A proline sits on the surface of our target, an MPN domain-containing protein from Deinococcus. Its ring offers a small nonpolar ledge on a helix, with a phenylalanine in the loop just before it. We approach this site with a helical minibinder of 71 residues. Every structure and outcome here comes from a model's prediction, and none from an experiment.

Here is the target: MILRIPEVLWKELWSHAFRDAPRECVGLLAGNGNLVQAVYPLINVAHDPTRQYFADPQRLVRAMKVMQSEGMELLGIYHSHPNGPSVPSMTDVRNAEYDVPYLILNLRDAEVGAYLLPSKEQVDVQVA

And here is the starting binder: MDRKILLAAFRAMLRMGATGDAYRAVRRVFPDLFTDRELAIIARAVREYRAGRGSRYPTDEDFFDDVMARQ

The two are predicted to dock like this:
Amino acid sequence: MILRIPEVLWKELWSHAFRDAPRECVGLLAGNGNLVQAVYPLINVAHDPTRQYFADPQRLVRAMKVMQSEGMELLGIYHSHPNGPSVPSMTDVRNAEYDVPYLILNLRDAEVGAYLLPSKEQVDVQVA
Amino acid sequence: MDRKILLAAFRAMLRMGATGDAYRAVRRVFPDLFTDRELAIIARAVREYRAGRGSRYPTDEDFFDDVMARQ
């Protein structure tokens, strides 16, 4: 599986992750097929946001409605690990609720991993 | 009525862990985002899941699909 992300949107992911550090950021990737066409930054309202993420429910629903109205579908979910690693934690696996790639932005090492969860099958990300 | 959006709202309500009246809770969290019918569906799902009916299904999505099919 390959997820294609335009460079301008890729830069938006990292910008969001750095802006929110040391809190984990969270957001949605939308588009069609395997091509990301929009990024929806969300707000992390987890009880302990430096160690976990929970997207604000109201903003999540709003983003999904906008995505639908624009003819797009959910293609991925991203969050950051300010201090790494670029692999999913047990909490990430336990909380995964969507059958789309989960991208993990590791700020410490400037690396990204992408996974289907709970299987941890790796997904290739291509930046164009 | 979009099943994926309703399911997302249902899952969010379970993650929040709020107690009390399900319909009031769902309406408070999602003001002006759903019709009254949609709010009722989400609230019914939350209420039945917390009452233990969710344990009869392999996944929360399977449970939610059953709730949707009964609407």
């Amino acid at each position: 599986m390959i997820l294609r992300i335009p460079e301008v949107l890729w830069k938006e992911l990292w910008s969001h992750a750095f802006r929110d550090a040391p809190r984990e950021c969270v957001g949605l990737l939308a588009g069609n097929g395997n091509l990301v066409q929009a990024v929806y930054p969300l707000i992390n309202v987890a009880h302990d946001p430096t160690r976990q993420y929970f997207a604000d429910p109201q903003r999540l629903v709003r983003a999904m409605k906008v995505m639908q109205s624009e003819g797009m579908e959910l293609l991925g979910i991203y969050h950051s690990h300010p201090n790494g690693p670029s692999v999913p934690s047990m909490t990430d696996v336990r909380n995964a609720e969507y059958d789309v790639p989960y991208l993990i932005l590791n700020l410490r090492d400037a690396e990204v991993g992408a996974y289907l969860l709970p299987s941890k099958e790796q997904v290739d990300v291509q930046v164009a | 009525m979009d099943r994926k959006i309703l399911l997302a709202a249902f899952r969010a309500m379970l993650r929040m862990g709020a107690t009390g009246d399900a319909y009031r809770a769902v309406r408070r969290v999602f003001p002006d985002l759903f019709t009254d019918r949609e709010l009722a569906i989400i609230a019914r799902a939350v209420r039945e899941y917390r009452a233990g009916r969710g344990s009869r299904y392999p996944t929360d999505e399977d449970f939610f699909d059953d709730v949707m099919a009964r609407q």

That proline is the target's Pro57, and its helix continues through Gln58, Leu60, Val61, Arg62, Met64, Lys65 and Gln68. Nearby lie the target's Phe54, Asn95, Glu97 and Tyr98. The binder meets this surface mainly with its first helix and with the loop after its second. In each round we make mutations in the binder and compare the result with the template, the best design so far.

We begin with Met16→Ser, in the first helix, which is predicted to diminish binding. Methionine lies across the target's Phe54 and Pro57, whereas serine keeps no lasting contact. The binder's Arg15 also exchanges a hydrogen bond to the backbone of the target's Tyr53 for a salt bridge with Glu97. Uncovering those rings probably costs more than the rearrangement returns, so the template stays.

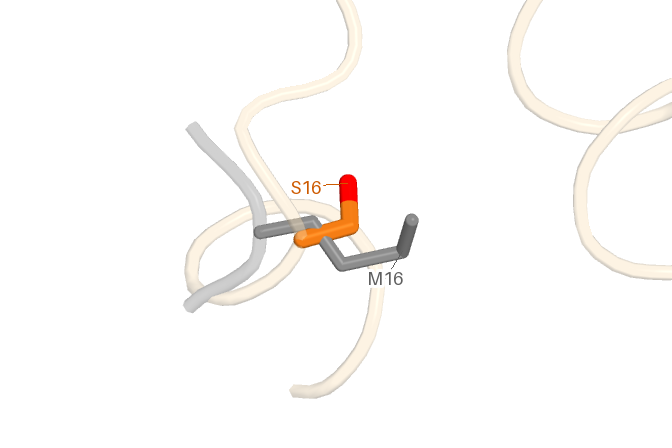
Met16→Ser, with the old binder laid onto the new pose and no target residue near enough to draw; in close-ups the old side chain is gray, the new one orange and target residues blue. Here and below, any dashes link polar atoms that lie close in one sampled model; the discussion ignores those that don't recur across predictions.

Next comes Asp2→Gly/Lys4→Glu/Leu33→Lys/Phe34→Tyr, a set predicted to diminish binding sharply. In the template, Asp2 hydrogen-bonds to the target's Gln68, and Lys4 only grazes Met64. In the binder's loop, Leu33 rests against the target's Gln58, Val61 and Arg62, and Phe34 against Val61. The variant cannot be placed reliably, so we have no new contacts to read. A lysine near the target's Arg62 and Lys65 could be repelled, but we cannot single it out.

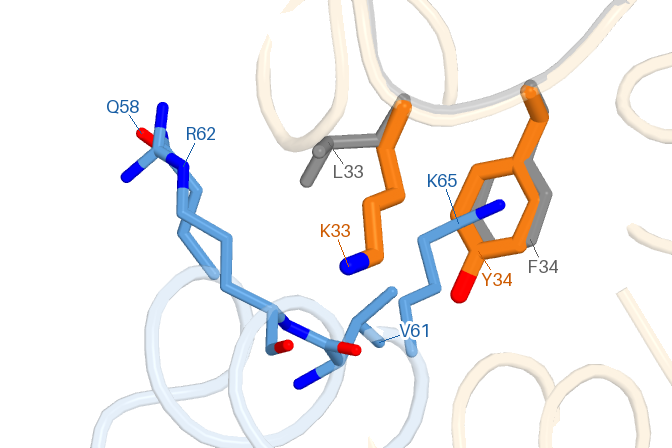
Leu33→Lys/Phe34→Tyr, laid onto the earlier design's pose, with the target's Gln58, Val61, Arg62 and Lys65.

Leu33→Val on its own is predicted to diminish binding. Valine touches the target's Val61 and Lys65 and keeps the backbone hydrogen bond to Lys65, but it no longer reaches Gln58 or Arg62. The binder's Val29 also loses its backbone hydrogen bond to Gln58. Both side chains are hydrophobic, so leucine's extra length is the likely advantage, and we keep it.

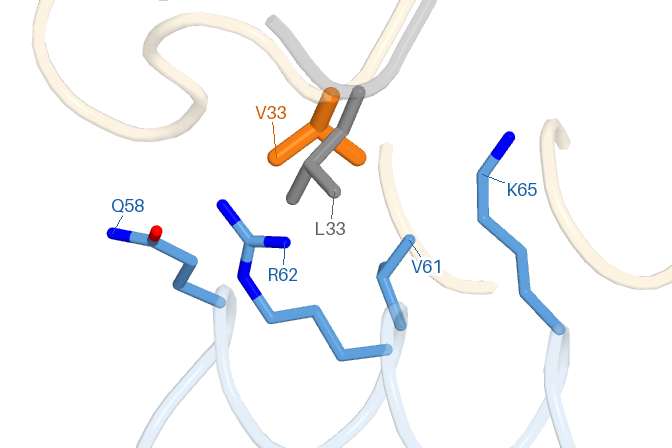
Leu33→Val beside the target's Gln58, Val61, Arg62 and Lys65.

Back in the first helix, Arg15→Tyr is predicted to diminish binding greatly. Arginine lies along the target's Phe54 and Asn95 and hydrogen-bonds to the backbone of Tyr53. Tyrosine retains only Phe54, and the binder's Met16 and Val29 both come away from Pro57. This spot, close to the target's acidic Glu97, seems to suit a flexible, positively charged chain better than a rigid ring.

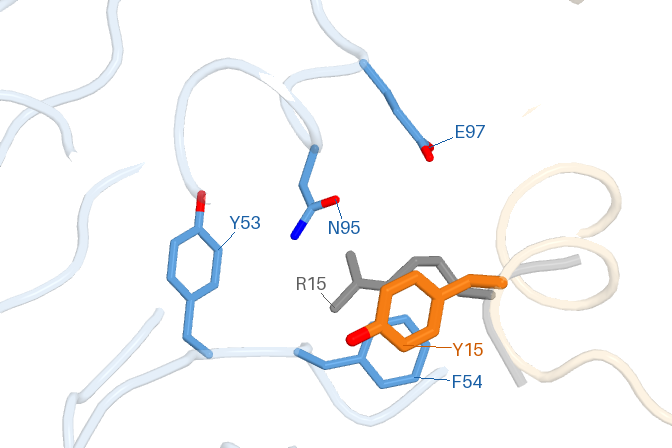
Arg15→Tyr with the target's Tyr53, Phe54, Asn95 and Glu97.

The combination Asp2→Val/Ala8→Met/Met16→Leu/Leu33→Ala is predicted to diminish binding as well. Methionine at position 8, in the first helix, adds the target's Tyr98 to the existing Met64 contact. But Val2 cannot form the side-chain hydrogen bond to Gln68, Leu16 touches Phe54 without Pro57, and Ala33 keeps only its backbone bond to Lys65. The loss at 33 echoes the valine result, though any of these mutations may contribute. The starting design remains the template.

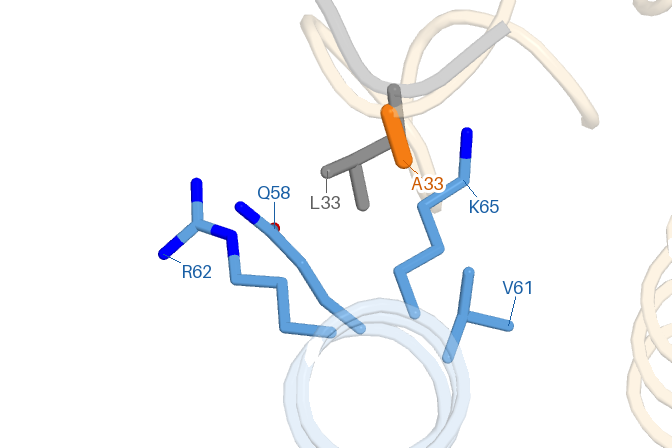
Leu33→Ala with the target's Gln58, Val61, Arg62 and Lys65.

Now take Phe30→Tyr, in the loop after the second helix, which is predicted to boost binding. Either ring covers the target's Pro57, Gln58 and Val61, and the added hydroxyl shows no hydrogen bond to the target. The binder's Phe34 picks up a contact with Lys65, perhaps through a small shift of the loop, but the contacts do not fully explain the gain. This variant becomes the template.

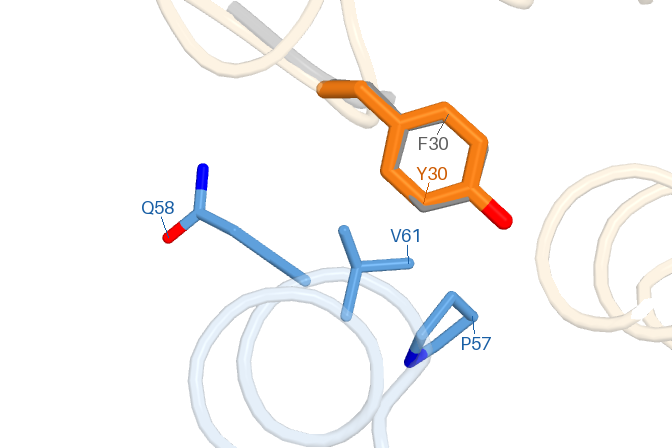
Phe30→Tyr with the target's Pro57, Gln58 and Val61.

On that background, Asp2→Asn/Ala8→Val/Arg15→Lys/Met16→Ser is predicted to boost binding. Asn2 preserves the hydrogen bond to the target's Gln68. Val8 spreads over Leu60, Met64 and Tyr98, where alanine reached only Met64. Lys15 gives up the bond to Tyr53 but stays against Phe54, hydrogen-bonds to the backbone of Asn95 and forms a salt bridge with Glu97. Ser16 touches Phe54 but not Pro57.

Notice that this same serine was unfavorable alone, so either its companions outweigh it or they change its surroundings. Fuller nonpolar contact at 8 and charge pairing at 15 are plausible sources of the gain, though neither is isolated. All four mutations pass into the template.

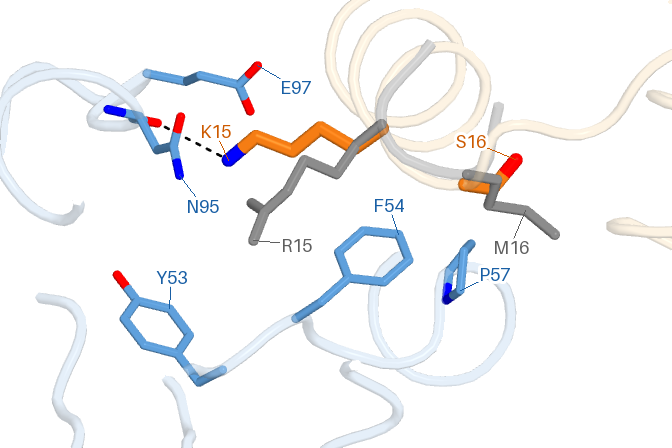
Arg15→Lys/Met16→Ser with the target's Tyr53, Phe54, Pro57, Asn95 and Glu97.

With Ile5→Tyr, in the first helix, binding is predicted to diminish steeply. Isoleucine nestles against the target's Met64 and Lys65. Tyrosine keeps both and adds a hydrogen bond to Gln68, so the contacts alone do not account for the drop. A compact aliphatic side chain may simply fit here better than a large ring with a polar tip, and isoleucine stays.

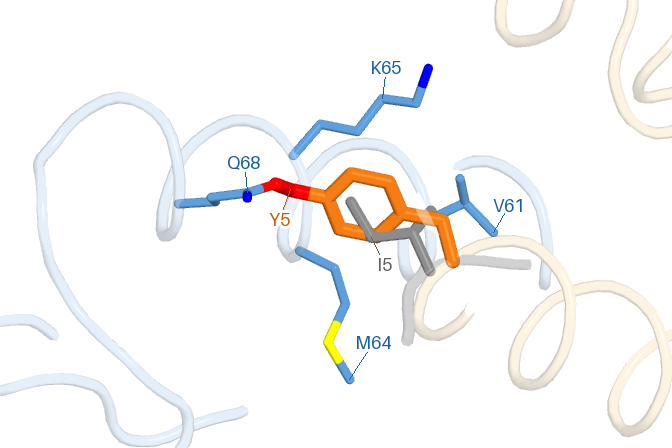
Ile5→Tyr with the target's Val61, Met64, Lys65 and Gln68.

Ile5→Gln/Ser16→Val/Pro31→Phe/Leu33→Val is also predicted to diminish binding by a wide margin. The residues replaced touch the target's Met64 and Lys65 from position 5, Phe54 from 16, Gln58 from 31, and Val61, Arg62 and Lys65 from 33. No trustworthy arrangement of the new complex emerges. A polar residue at 5 and a shorter one at 33 are reasonable suspects given the single mutations, but the blame cannot be divided.

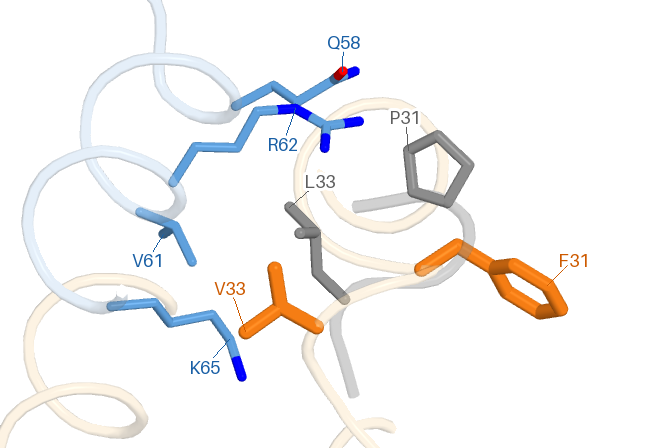
Leu33→Val/Pro31→Phe, laid onto the earlier design's pose, with the target's Gln58, Val61, Arg62 and Lys65.

In the second helix, Val29→Ile is predicted to leave binding essentially unchanged. Both side chains touch the target's Pro57, and isoleucine also restores the backbone hydrogen bond to Gln58 seen in the starting design. There appears to be room for an extra carbon but little reward for it, so the template keeps valine.

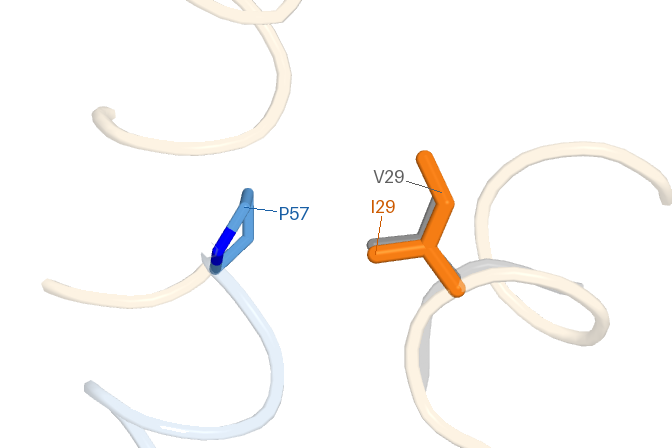
Val29→Ile beside the target's Pro57.

At the same position, Val29→Phe is predicted to diminish binding. Phenylalanine still meets the target's Pro57 and gains no other partner. The contacts give no clear reason, but taken with isoleucine, the result suggests that this spot accepts a small branched side chain more readily than a bulky ring.

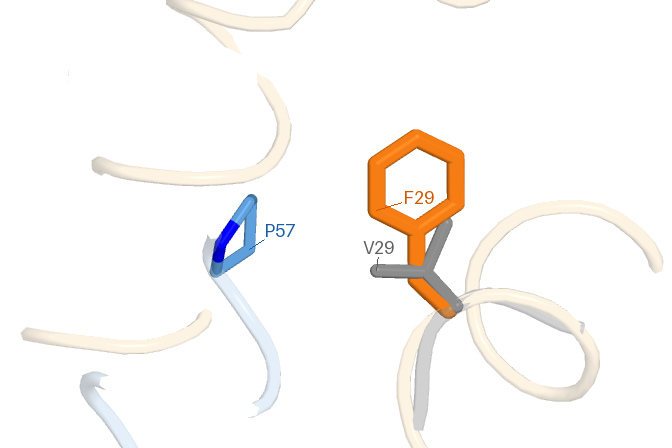
Val29→Phe beside the target's Pro57.

We move to Asn2→Phe/Arg11→Met/Ala12→Ile/Phe34→Leu, which is predicted to diminish binding severely. Phe2 loses the hydrogen bond to the target's Gln68. In the first helix, Met11 still touches Glu97 but lacks arginine's charge and its bond to that residue's backbone, while Ile12 adds Leu60 to the Pro57 contact. Leu34 only brushes Val61 and Lys65. The binder's Met1 gains contacts, but Ser16 leaves Phe54, Tyr30 leaves Gln58, and Leu33 loses its backbone bond to Lys65. The added hydrophobic contact apparently cannot replace these scattered losses, and the set is dropped.

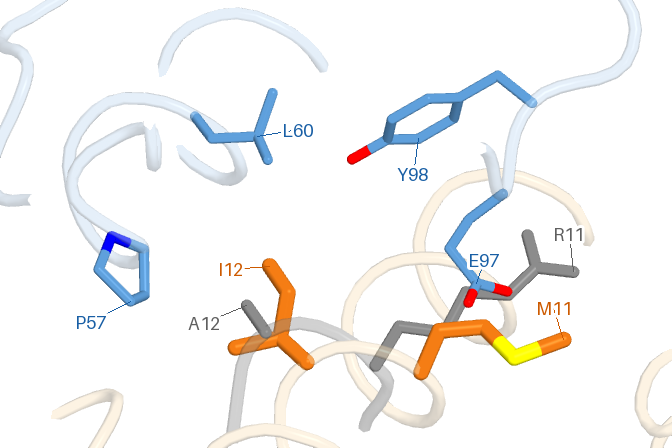
Ala12→Ile/Arg11→Met with the target's Pro57, Leu60, Glu97 and Tyr98.

For Lys4→Glu/Ala18→Leu/Tyr30→Phe/Pro31→Gly, predicted binding stays about level. Glu4 gains a hydrogen bond to the target's Gln68, while position 18, in a loop, makes no steady contact either way. Phe30 covers the same residues as tyrosine. Gly31 gives up proline's contact with Gln58, and the binder's Val29 slips off Pro57. Gains and losses may cancel, so this does not overturn the earlier preference for tyrosine, and the template stands.

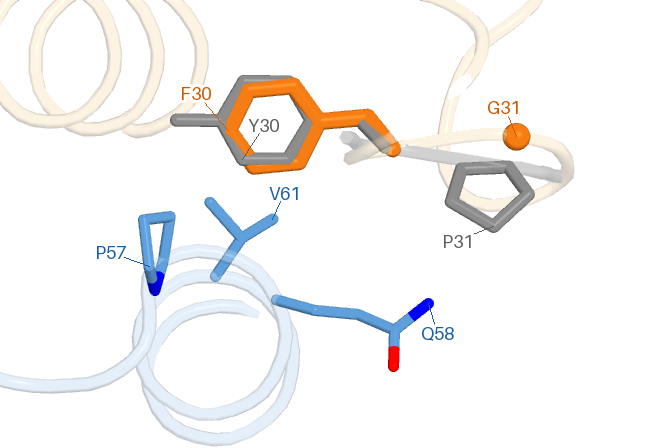
Tyr30→Phe/Pro31→Gly with the target's Pro57, Gln58 and Val61.

Near the binder's N-terminus, Asn2→Thr is predicted to diminish binding. Asparagine hydrogen-bonds to the target's Gln68, whereas threonine scarcely reaches it. Polarity alone seems insufficient: aspartate and asparagine carry their bonding groups farther from the backbone, which probably explains why they make the connection. Asparagine is retained.

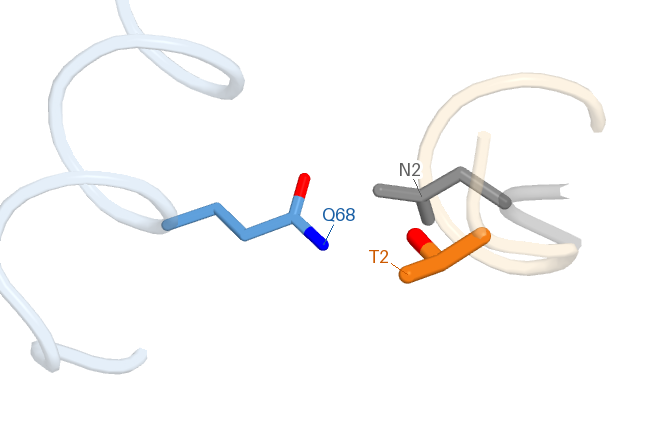
Asn2→Thr beside the target's Gln68.

Ser55→Arg, in a later loop of the binder, is predicted to have no appreciable effect on binding. Neither side chain keeps up a contact with the target, so the added charge presumably has nothing to act on. The template is unchanged.

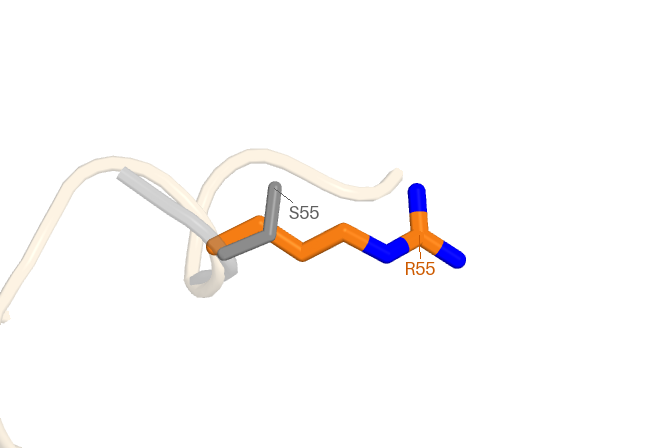
Ser55→Arg, with no target residue close enough to be drawn.

Asn2→Lys/Ser16→Asn/Pro31→Asp/Asp60→Glu is predicted to diminish binding drastically. Lys2 loses the hydrogen bond to the target's Gln68, and Asp31 loses the contact with Gln58, while Asn16 still touches Phe54. In the binder's fourth helix, Glu60 leaves a negative charge near the target's Glu97, just as aspartate did. The binder's Leu33 also parts from Arg62. The loss at position 2 fits the threonine result, but no single mutation can be held responsible.

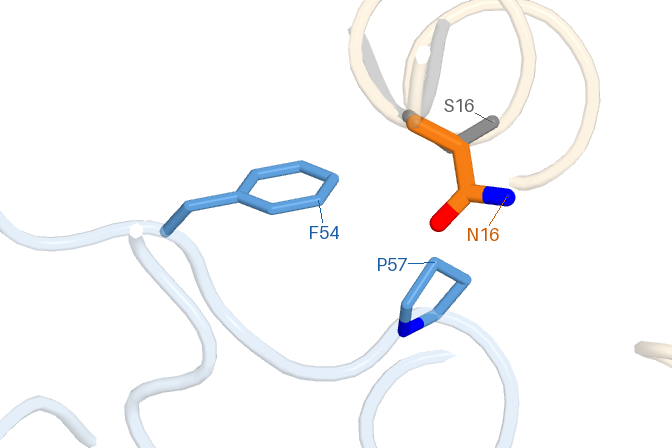
Ser16→Asn with the target's Phe54 and Pro57.

The best design overall therefore carries Asp2→Asn/Ala8→Val/Arg15→Lys/Met16→Ser/Phe30→Tyr. It is predicted to bind better than the starting design, and its interface is modelled with confidence.

Its sequence is: MNRKILLVAFRAMLKSGATGDAYRAVRRVYPDLFTDRELAIIARAVREYRAGRGSRYPTDEDFFDDVMARQ

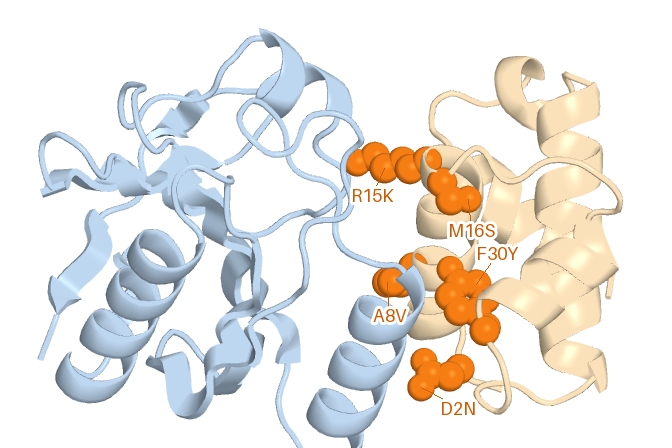
The whole final complex, with the target pale blue, the binder pale orange and the side chains that differ from the start as orange spheres.

So what does this target want? Along its helix, the predictions favor nonpolar side chains of well-matched size. That means isoleucine at binder position 5 against the target's Met64 and Lys65, valine or isoleucine at 29 against Pro57, and leucine at 33 across Val61, Arg62 and Lys65. They favor an aromatic ring at 30, with tyrosine ahead in the direct comparison. The best design also has Val8, Ala12, Pro31 and Phe34 on this surface, though none is tested alone.

At the edges, the predictions favor asparagine or aspartate at binder position 2 to hydrogen-bond with the target's Gln68, and lysine or arginine at 15 beside Phe54, Asn95 and Glu97. Arg11 also bonds to Glu97, though its separate worth is untested, and the choice at 16 may depend on its neighbors. The predictions argue against tyrosine at 5 or 15, phenylalanine at 29, a shortened side chain at 33, and giving up the hydrogen bond at 2.